The target is a DUF4174 domain-containing protein from Paracoccus.

Target sequence: MGASAPPPPPVRVERAAPARPAPQAEARMPQAAPPAARPQPAYLLAREVTPEQLLYRSRAVVIFADTPADPAFAVQMAALHGQAGPLADRDVVVISDTDPAERSVWRQRLAPQGFSLVIIDKDGQVKQRKPQPRDMREIIRIIDTFPSRLEEIARRGPAP

Starting minibinder sequence: GMSEAELVRRMREFLNLDEVENPESLEEMREIMEKAREQFPDVSALELVYALIEALAIVQQRNEEEAAQ

The two are predicted to dock like this:
């Protein structure tokens, strides 16, 4: 039995210079909210995580842009931040990389050009690569076709 | 300097004045980002975009609550 750790906990996207997460400083995390609030997926910068750390634990939704000023990046991130419980339910980690000069391991392996959305299953296989932002409903529909996801659904037993 | 929490609060005020609720197109987002850069010229592009995303998420949560009436 593999003793792999569970997926990393959700983390907020942080600025490179300051390490302080603003939402935590204001009040409380959504996970402390009423039962209707769902856990958030982790939001990490590409330099904070490697593909090996996610292997057989988490799915990756990787968003590349050439600059944080790319409006496609903002559209994609905004689509993933609002009501992100469905991503957390599918063990998704959201990874962003808006600086090609950093040459992250994610860029080296995935070789994006411009804006790119890449969806990677738990076995490390790239399942989808999109040149434009996709909304949450479409991303969820894609993930729900993965054999690994169908197996997870079957293991849960009767539907909730 | 302005804290991240203060930046998000100021961004929410800016979005409210422009009545921005749910920018779904690239054109809408580009316009909002351009206006935001004008309002917050001393904020780096990375800080600005994340504050914008956070502020939009708060606005979206509020709008969903109102729609449930």
């Amino acid at each position: 039995m593999g003793a792999s750790a569970p997926p990393p906990p959700p983390v907020r996207v942080e600025r490179a210079a300051p390490a302080r997460p603003a939402p935590q400083a204001e009040a409380r995390m959504p996970q402390a909210a009423p039962p209707a609030a769902r856990p958030q997926p982790a939001y990490l910068l590409a330099r904070e995580v490697t593909p090996e750390q996610l292997l057989y634990r988490s799915r990756a939704v990787v968003i590349f842009a050439d600059t944080p000023a790319d409006p496609a990046f903002a559209v994609q991130m905004a689509a993933l931040h609002g009501q992100a419980g469905p991503l957390a339910d599918r063990d998704v980690v959201v990874i962003s990389d808006t600086d090609p000069a950093e040459r992250s391991v994610w860029r080296q392996r995935l070789a994006p050009q411009g804006f790119s959305l890449v969806i990677i299953d738990k076995d490390g296989q790239v399942k989808q690569r999109k040149p434009q932002p996709r909304d949450m409903r479409e991303i969820i529909r894609i993930i729900d076709t993965f054999p690994s996801r169908l197996e997870e659904i079957a293991r849960r037993g009767p539907a909730p | 300097g302005m804290s991240e929490a203060e930046l998000v609060r100021r961004m929410r005020e800016f979005l409210n004045l422009d009545e921005v609720e749910n920018p779904e197109s690239l054109e809408e987002m580009r316009e909002i980002m351009e206006k935001a850069r004008e309002q917050f010229p001393d904020v780096s592009a990375l800080e600005l975009v994340y504050a914008l995303i956070e502020a939009l998420a708060i606005v979206q949560q509020r709008n969903e609550e109102e729609a449930a009436q």

Every structure and outcome described here is a computational prediction, not a measurement.

## Step 1: Position 37

The starting design serves as the template, and the change is R to K at position 37, in helix 2. Binder R37 only grazes target A69.

Predicted binding is about the same, so the template is kept. K37 makes no lasting contact, and binder V49 loses its contact with target A74. Lysine preserves the positive charge, which may be enough at this peripheral position.

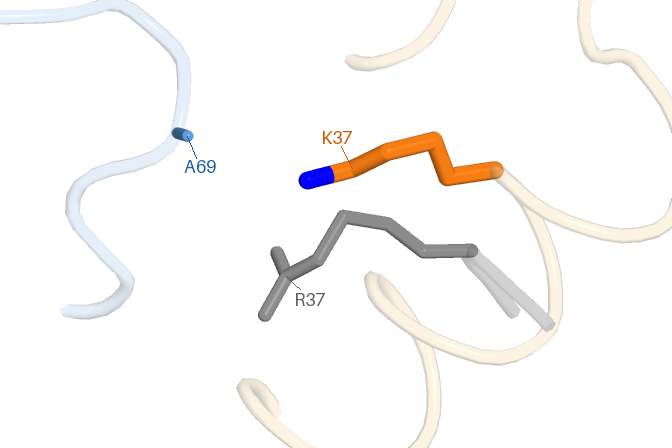
R to K at position 37 beside target A69, with the old side chain gray, the new one orange and the target blue. Here and below, any dashes link polar atoms that lie close in one sampled model; only those that persist from model to model count as bonds in the text.

## Step 2: Positions 46 and 47

Helix 3 takes two changes, L to V at position 46 and E to D at position 47. L46 rests against target P68, while E47 has no regular partner on the target.

The variant comes out far behind in the prediction, with no reliable placement on the target. The shorter valine may fail to reach P68, but both new residues also favor helices less, and either could be responsible.

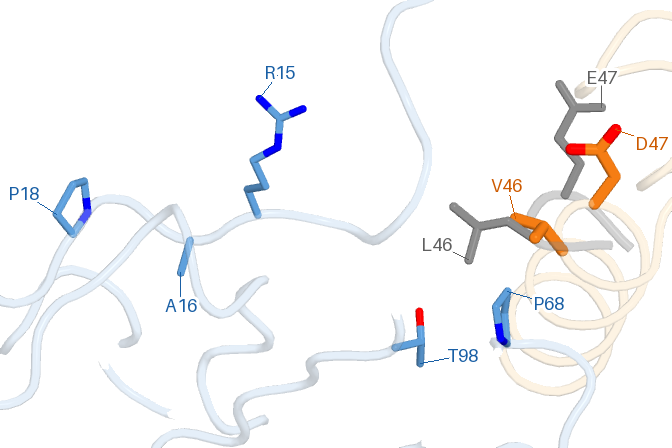
L to V at position 46 and E to D at position 47, with target R15, A16, P18, P68 and T98.

## Step 3: Position 30

The change is R to F at position 30, in helix 2, where the arginine lies against target P71.

This is predicted to weaken binding greatly, and the binder's position becomes uncertain. Arginine can lay its flexible carbon chain along a proline while its charged tip stays in water, something a rigid phenyl ring probably cannot imitate.

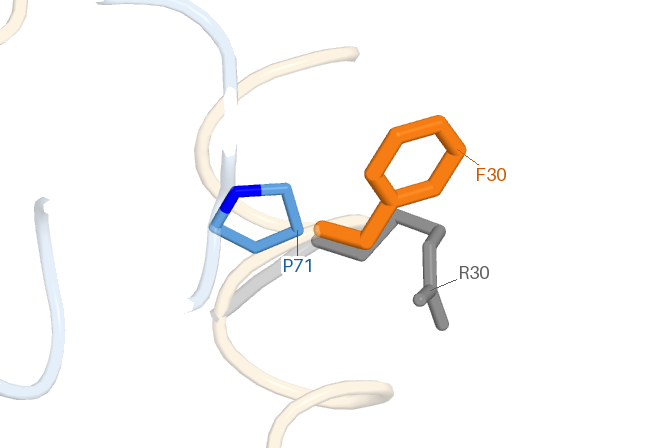
R to F at position 30, overlaid on the template's pose, with target P71.

## Step 4: Position 5

Helix 1 receives A to L at position 5. A5 has no consistent contact with the target.

The prediction puts the variant about level with the template, which stays. Although the binder shifts, L5 finds no partner either, so its added nonpolar surface apparently goes unused.

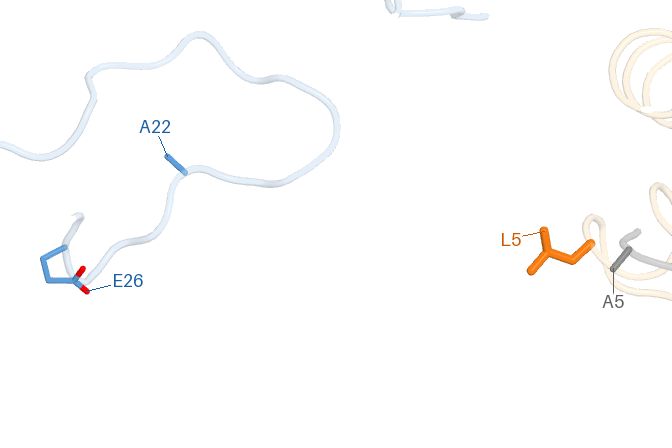
A to L at position 5, with target A22 and E26.

## Step 5: Position 54

The change is E to S at position 54, in helix 3. In the template, E54 holds no steady contact with the target.

The variant is predicted to bind far more weakly, and no dependable arrangement of the complex emerges. The template's contacts do not explain this. Loss of the negative charge or the long polar side chain may matter.

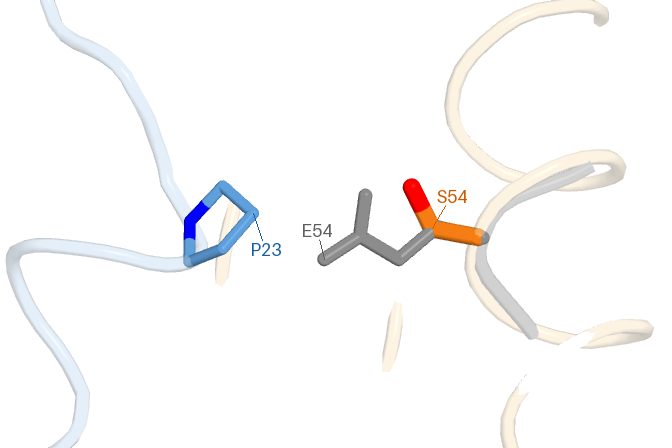
E to S at position 54, overlaid on the template's pose, with target P23.

## Step 6: Position 29

Helix 2 takes M to S at position 29. Binder M29 nestles among target P71, A74 and V75.

The change is predicted to destabilize the complex severely, leaving no well-defined pose. Serine is small and polar, so it probably leaves bare a nonpolar patch that methionine covers.

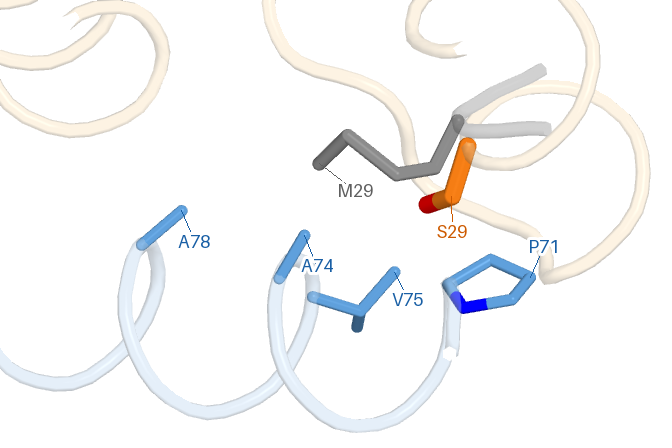
M to S at position 29, overlaid on the template's pose, with target P71, A74, V75 and A78.

## Step 7: Positions 53 and 64

This step pairs I to L at position 53 with E to H at position 64, both in helix 3. I53 presses against target M77 and H81, whereas E64 has no stable contact.

The pair falls far behind in the prediction, and the binder cannot be placed with confidence. Leucine matches isoleucine in size but branches differently, which could spoil the fit. An effect of the new histidine cannot be excluded.

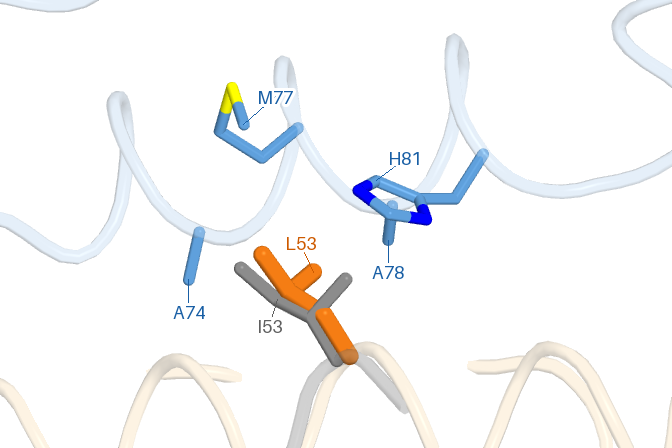
I to L at position 53, overlaid on the template's pose, with target A74, M77, A78 and H81.

## Step 8: Positions 7 and 30

The changes are L to F at position 7 and R to Y at position 30. L7, in helix 1, makes no regular target contact, and R30 meets target P71.

Together they are predicted to weaken binding, and the bound arrangement is uncertain. As in step 3, an aromatic ring seems a poor substitute for R30, although F7 might also disturb the binder's own packing.

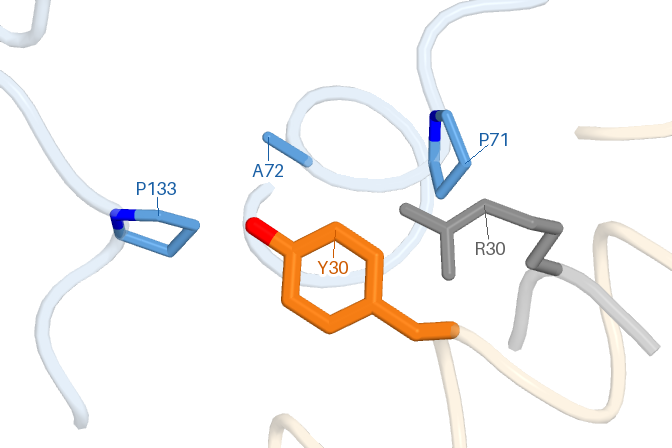
R to Y at position 30, with target P71, A72 and P133.

## Step 9: Positions 49 and 60

Helix 3 receives V to F at position 49 and Q to N at position 60. V49 sits against target F73 and A74, while Q60 just brushes target G82.

The variant is predicted to bind much more weakly and has no convincing pose. Phenylalanine is plausibly too bulky for the space valine occupies, but its effect is not separated from that of N60.

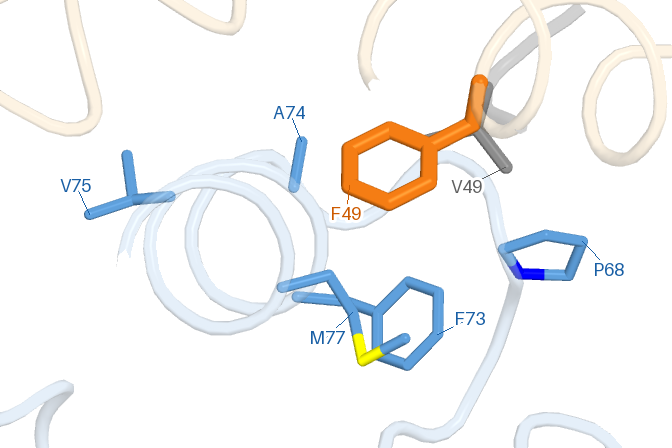
V to F at position 49, overlaid on the template's pose, with target P68, F73, A74, V75 and M77.

## Step 10: Positions 5 and 54

Here A to R at position 5 accompanies E to M at position 54. Neither original residue touches the target consistently.

In the prediction the variant comes out far behind, with its placement unresolved. Methionine suits helices well, so if position 54 is the cause, lost charge is a likelier reason than a weakened helix. R5 may also contribute.

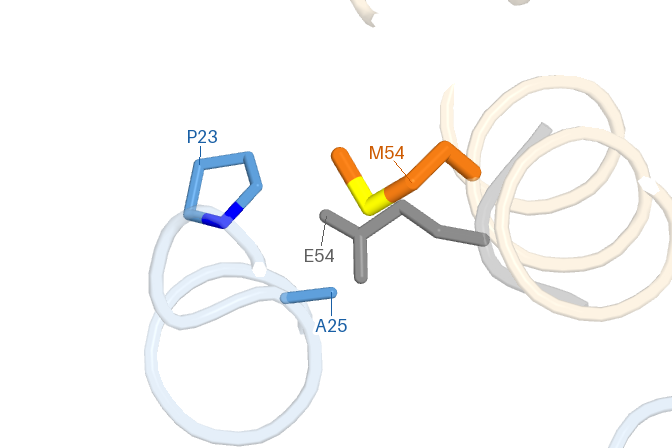
E to M at position 54, with target P23 and A25.

## Step 11: Position 54

The single change is E to L at position 54, where the glutamate has no fixed target partner.

It is predicted to destabilize the complex greatly, and no trustworthy pose results. Serine, methionine and leucine differ in size and polarity, but all lack the carboxylate. This suggests a role for that group which the template's contacts do not reveal.

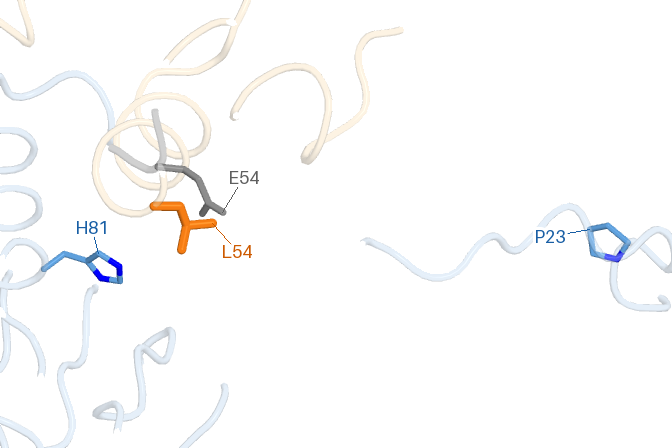
E to L at position 54, with target P23 and H81.

## Step 12: Positions 32 and 47

The changes are I to L at position 32, in helix 2, and E to A at position 47, in helix 3. Both original residues lack persistent target contacts.

The variant is predicted to bind more weakly, and its orientation is in doubt. Direct contacts offer no explanation. Altered packing within the binder is possible, as is a need for E47, which step 2 also replaces.

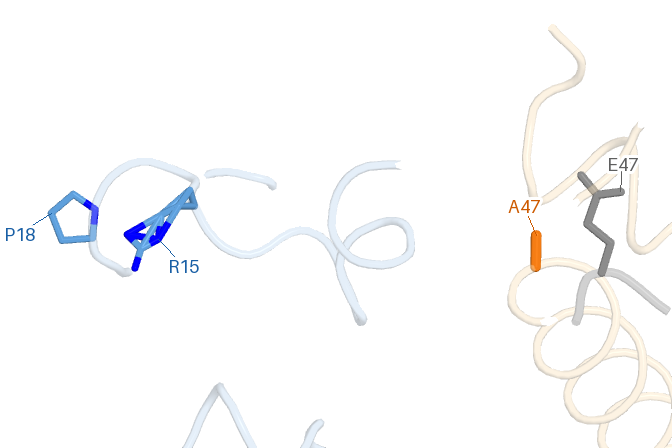
E to A at position 47, with target R15 and P18.

## Step 13: Positions 4 and 26

This step combines E to L at position 4 with L to P at position 26. E4, in helix 1, has no regular target contact. L26, at the start of helix 2, leans on target A72 and V75.

The variant comes out ahead in the prediction and becomes the template. The binder shifts, and P26 lies against target P71 and A72, while L4 has no consistent partner. Proline is well tolerated at the start of a helix, and its compact ring may suit this nonpolar surface. The gain nevertheless belongs to the pair, since neither change is tested alone.

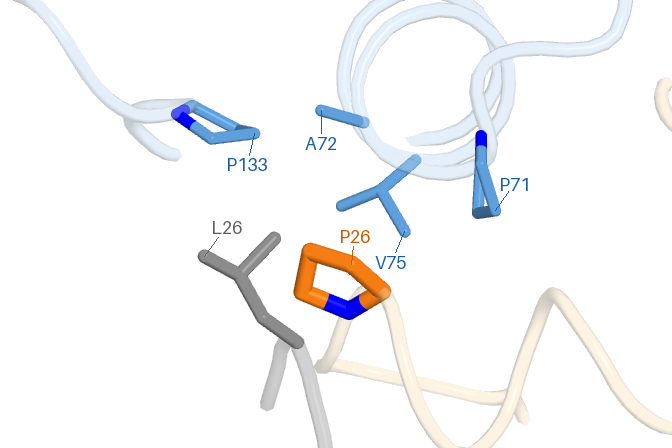
L to P at position 26, with target P71, A72, V75 and P133.

## Step 14: Position 25

The change is S to T at position 25, in the loop leading into helix 2. S25 makes only glancing contact with target V75.

This variant is predicted to bind far more tightly, so T25 joins L4 and P26 in the template. The pose moves again, yet T25 still only skims V75, too little to explain the gain. Threonine keeps a hydroxyl able to cap the helix, and its branching may steady the loop in a favorable shape.

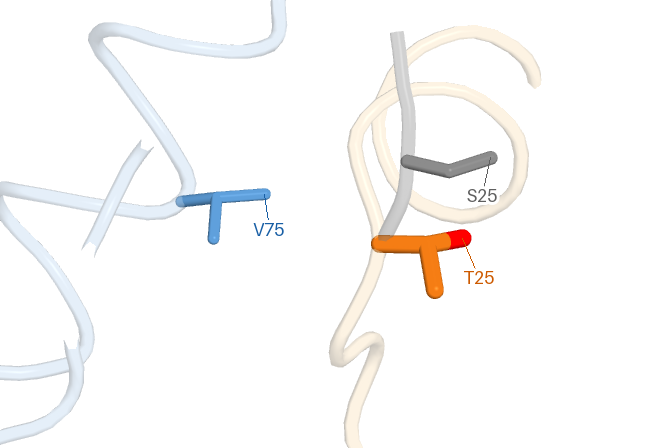
S to T at position 25, with target V75.

## Step 15: Positions 23 and 33

The changes are P to V at position 23, in a loop, and M to Q at position 33, in helix 2. Binder P23 has no lasting target contact, while M33 covers target A69, P71 and A74.

The pair is predicted to weaken binding greatly and is dropped. Q33 retains only P71, and V23 grazes target V75. As the binder shifts, its A45 leaves target P68, and its V49 trades target F73 and A74 for A69. Binder P26 gains target P133, and binder I53 gains target A74. A polar amide probably suits this patch less than methionine does, though losing the proline could also loosen the loop.

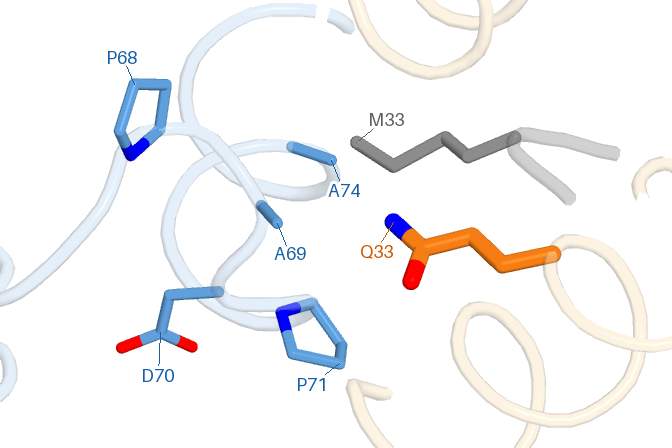
M to Q at position 33, with target P68, A69, D70, P71 and A74.

## Step 16: Position 57

Helix 3 takes A to G at position 57. A57 lightly touches target H81.

The variant comes out behind in the prediction, and the template stands. G57 still brushes H81, but the pose shifts and binder Y50 loses contact with target F73. Glycine may make the helix more flexible, disturbing packing two turns away.

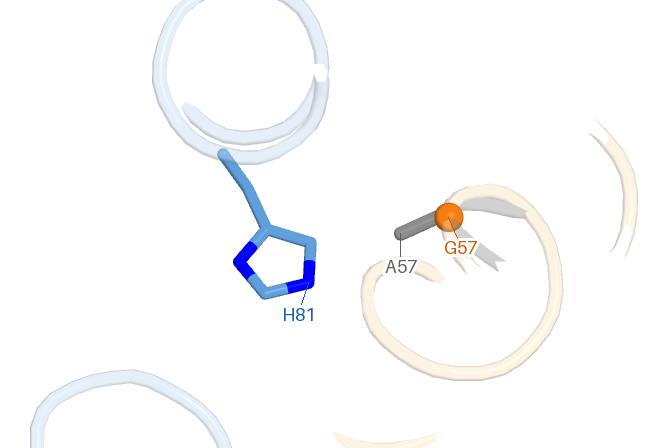
A to G at position 57, with target H81 and the template overlaid on the variant's pose.

## Step 17: Position 29

The change is M to R at position 29, where the binder's methionine contacts target P71, A74 and V75.

It is predicted to destabilize the complex severely, leaving no credible pose, and is not kept. Arginine has the length that serine lacks in step 6, yet also fares badly, suggesting that this site needs nonpolar character.

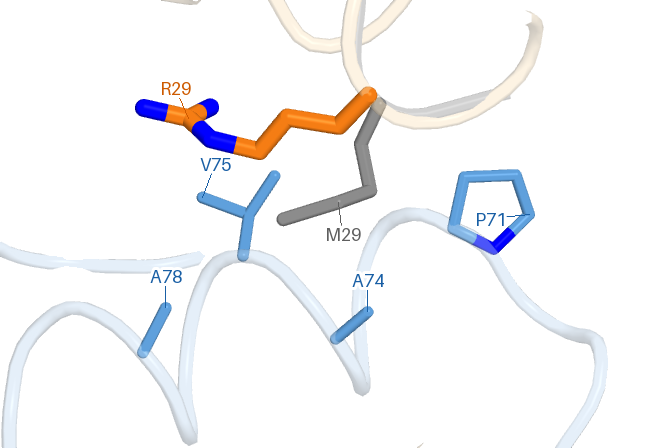
M to R at position 29, overlaid on the template's pose, with target P71, A74, V75 and A78.

## What the predictions favor

The best design is the template from step 14, which comes out far ahead of the start in the prediction and has a confidently modelled interface. It carries E to L at position 4, S to T at position 25 and L to P at position 26.

Final sequence: GMSLAELVRRMREFLNLDEVENPETPEEMREIMEKAREQFPDVSALELVYALIEALAIVQQRNEEEAAQ

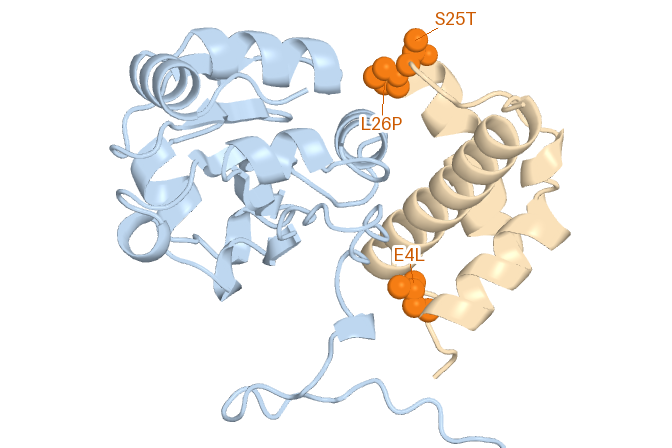
The final complex, with the target pale blue, the binder pale orange and the side chains that differ from the start as orange spheres.

The predictions favor a largely nonpolar face, built from binder helices 2 and 3, that fits the target from P68 to H81. On helix 2, P26 meets target P71 and A72, and R30 lies along P71. Flexible, nonpolar methionines at binder positions 29 and 33 together cover target A69, P71, A74 and V75. Just before this helix, threonine is strongly preferred to serine at position 25.

On helix 3, the favored side chains are mostly aliphatic: A45 and L46 against target P68, V49 against target F73 and A74, and I53 against target M77, A78 and H81. Binder Y50 contacts target R28, M29, L45 and F73 and forms a hydrogen bond with target S96. In the final model, binder E54 forms a hydrogen bond with target H81, a possible reason why its replacements fare poorly. From helix 1, L4 reaches target P30.

The predictions argue against polar or charged residues at binder position 29, aromatic rings at 30, removal of the glutamate at 54 and glycine at 57. With less certainty, because the changes come in pairs, they also disfavor glutamine at 33, valine at 46, replacement of E47, phenylalanine at 49 and leucine at 53.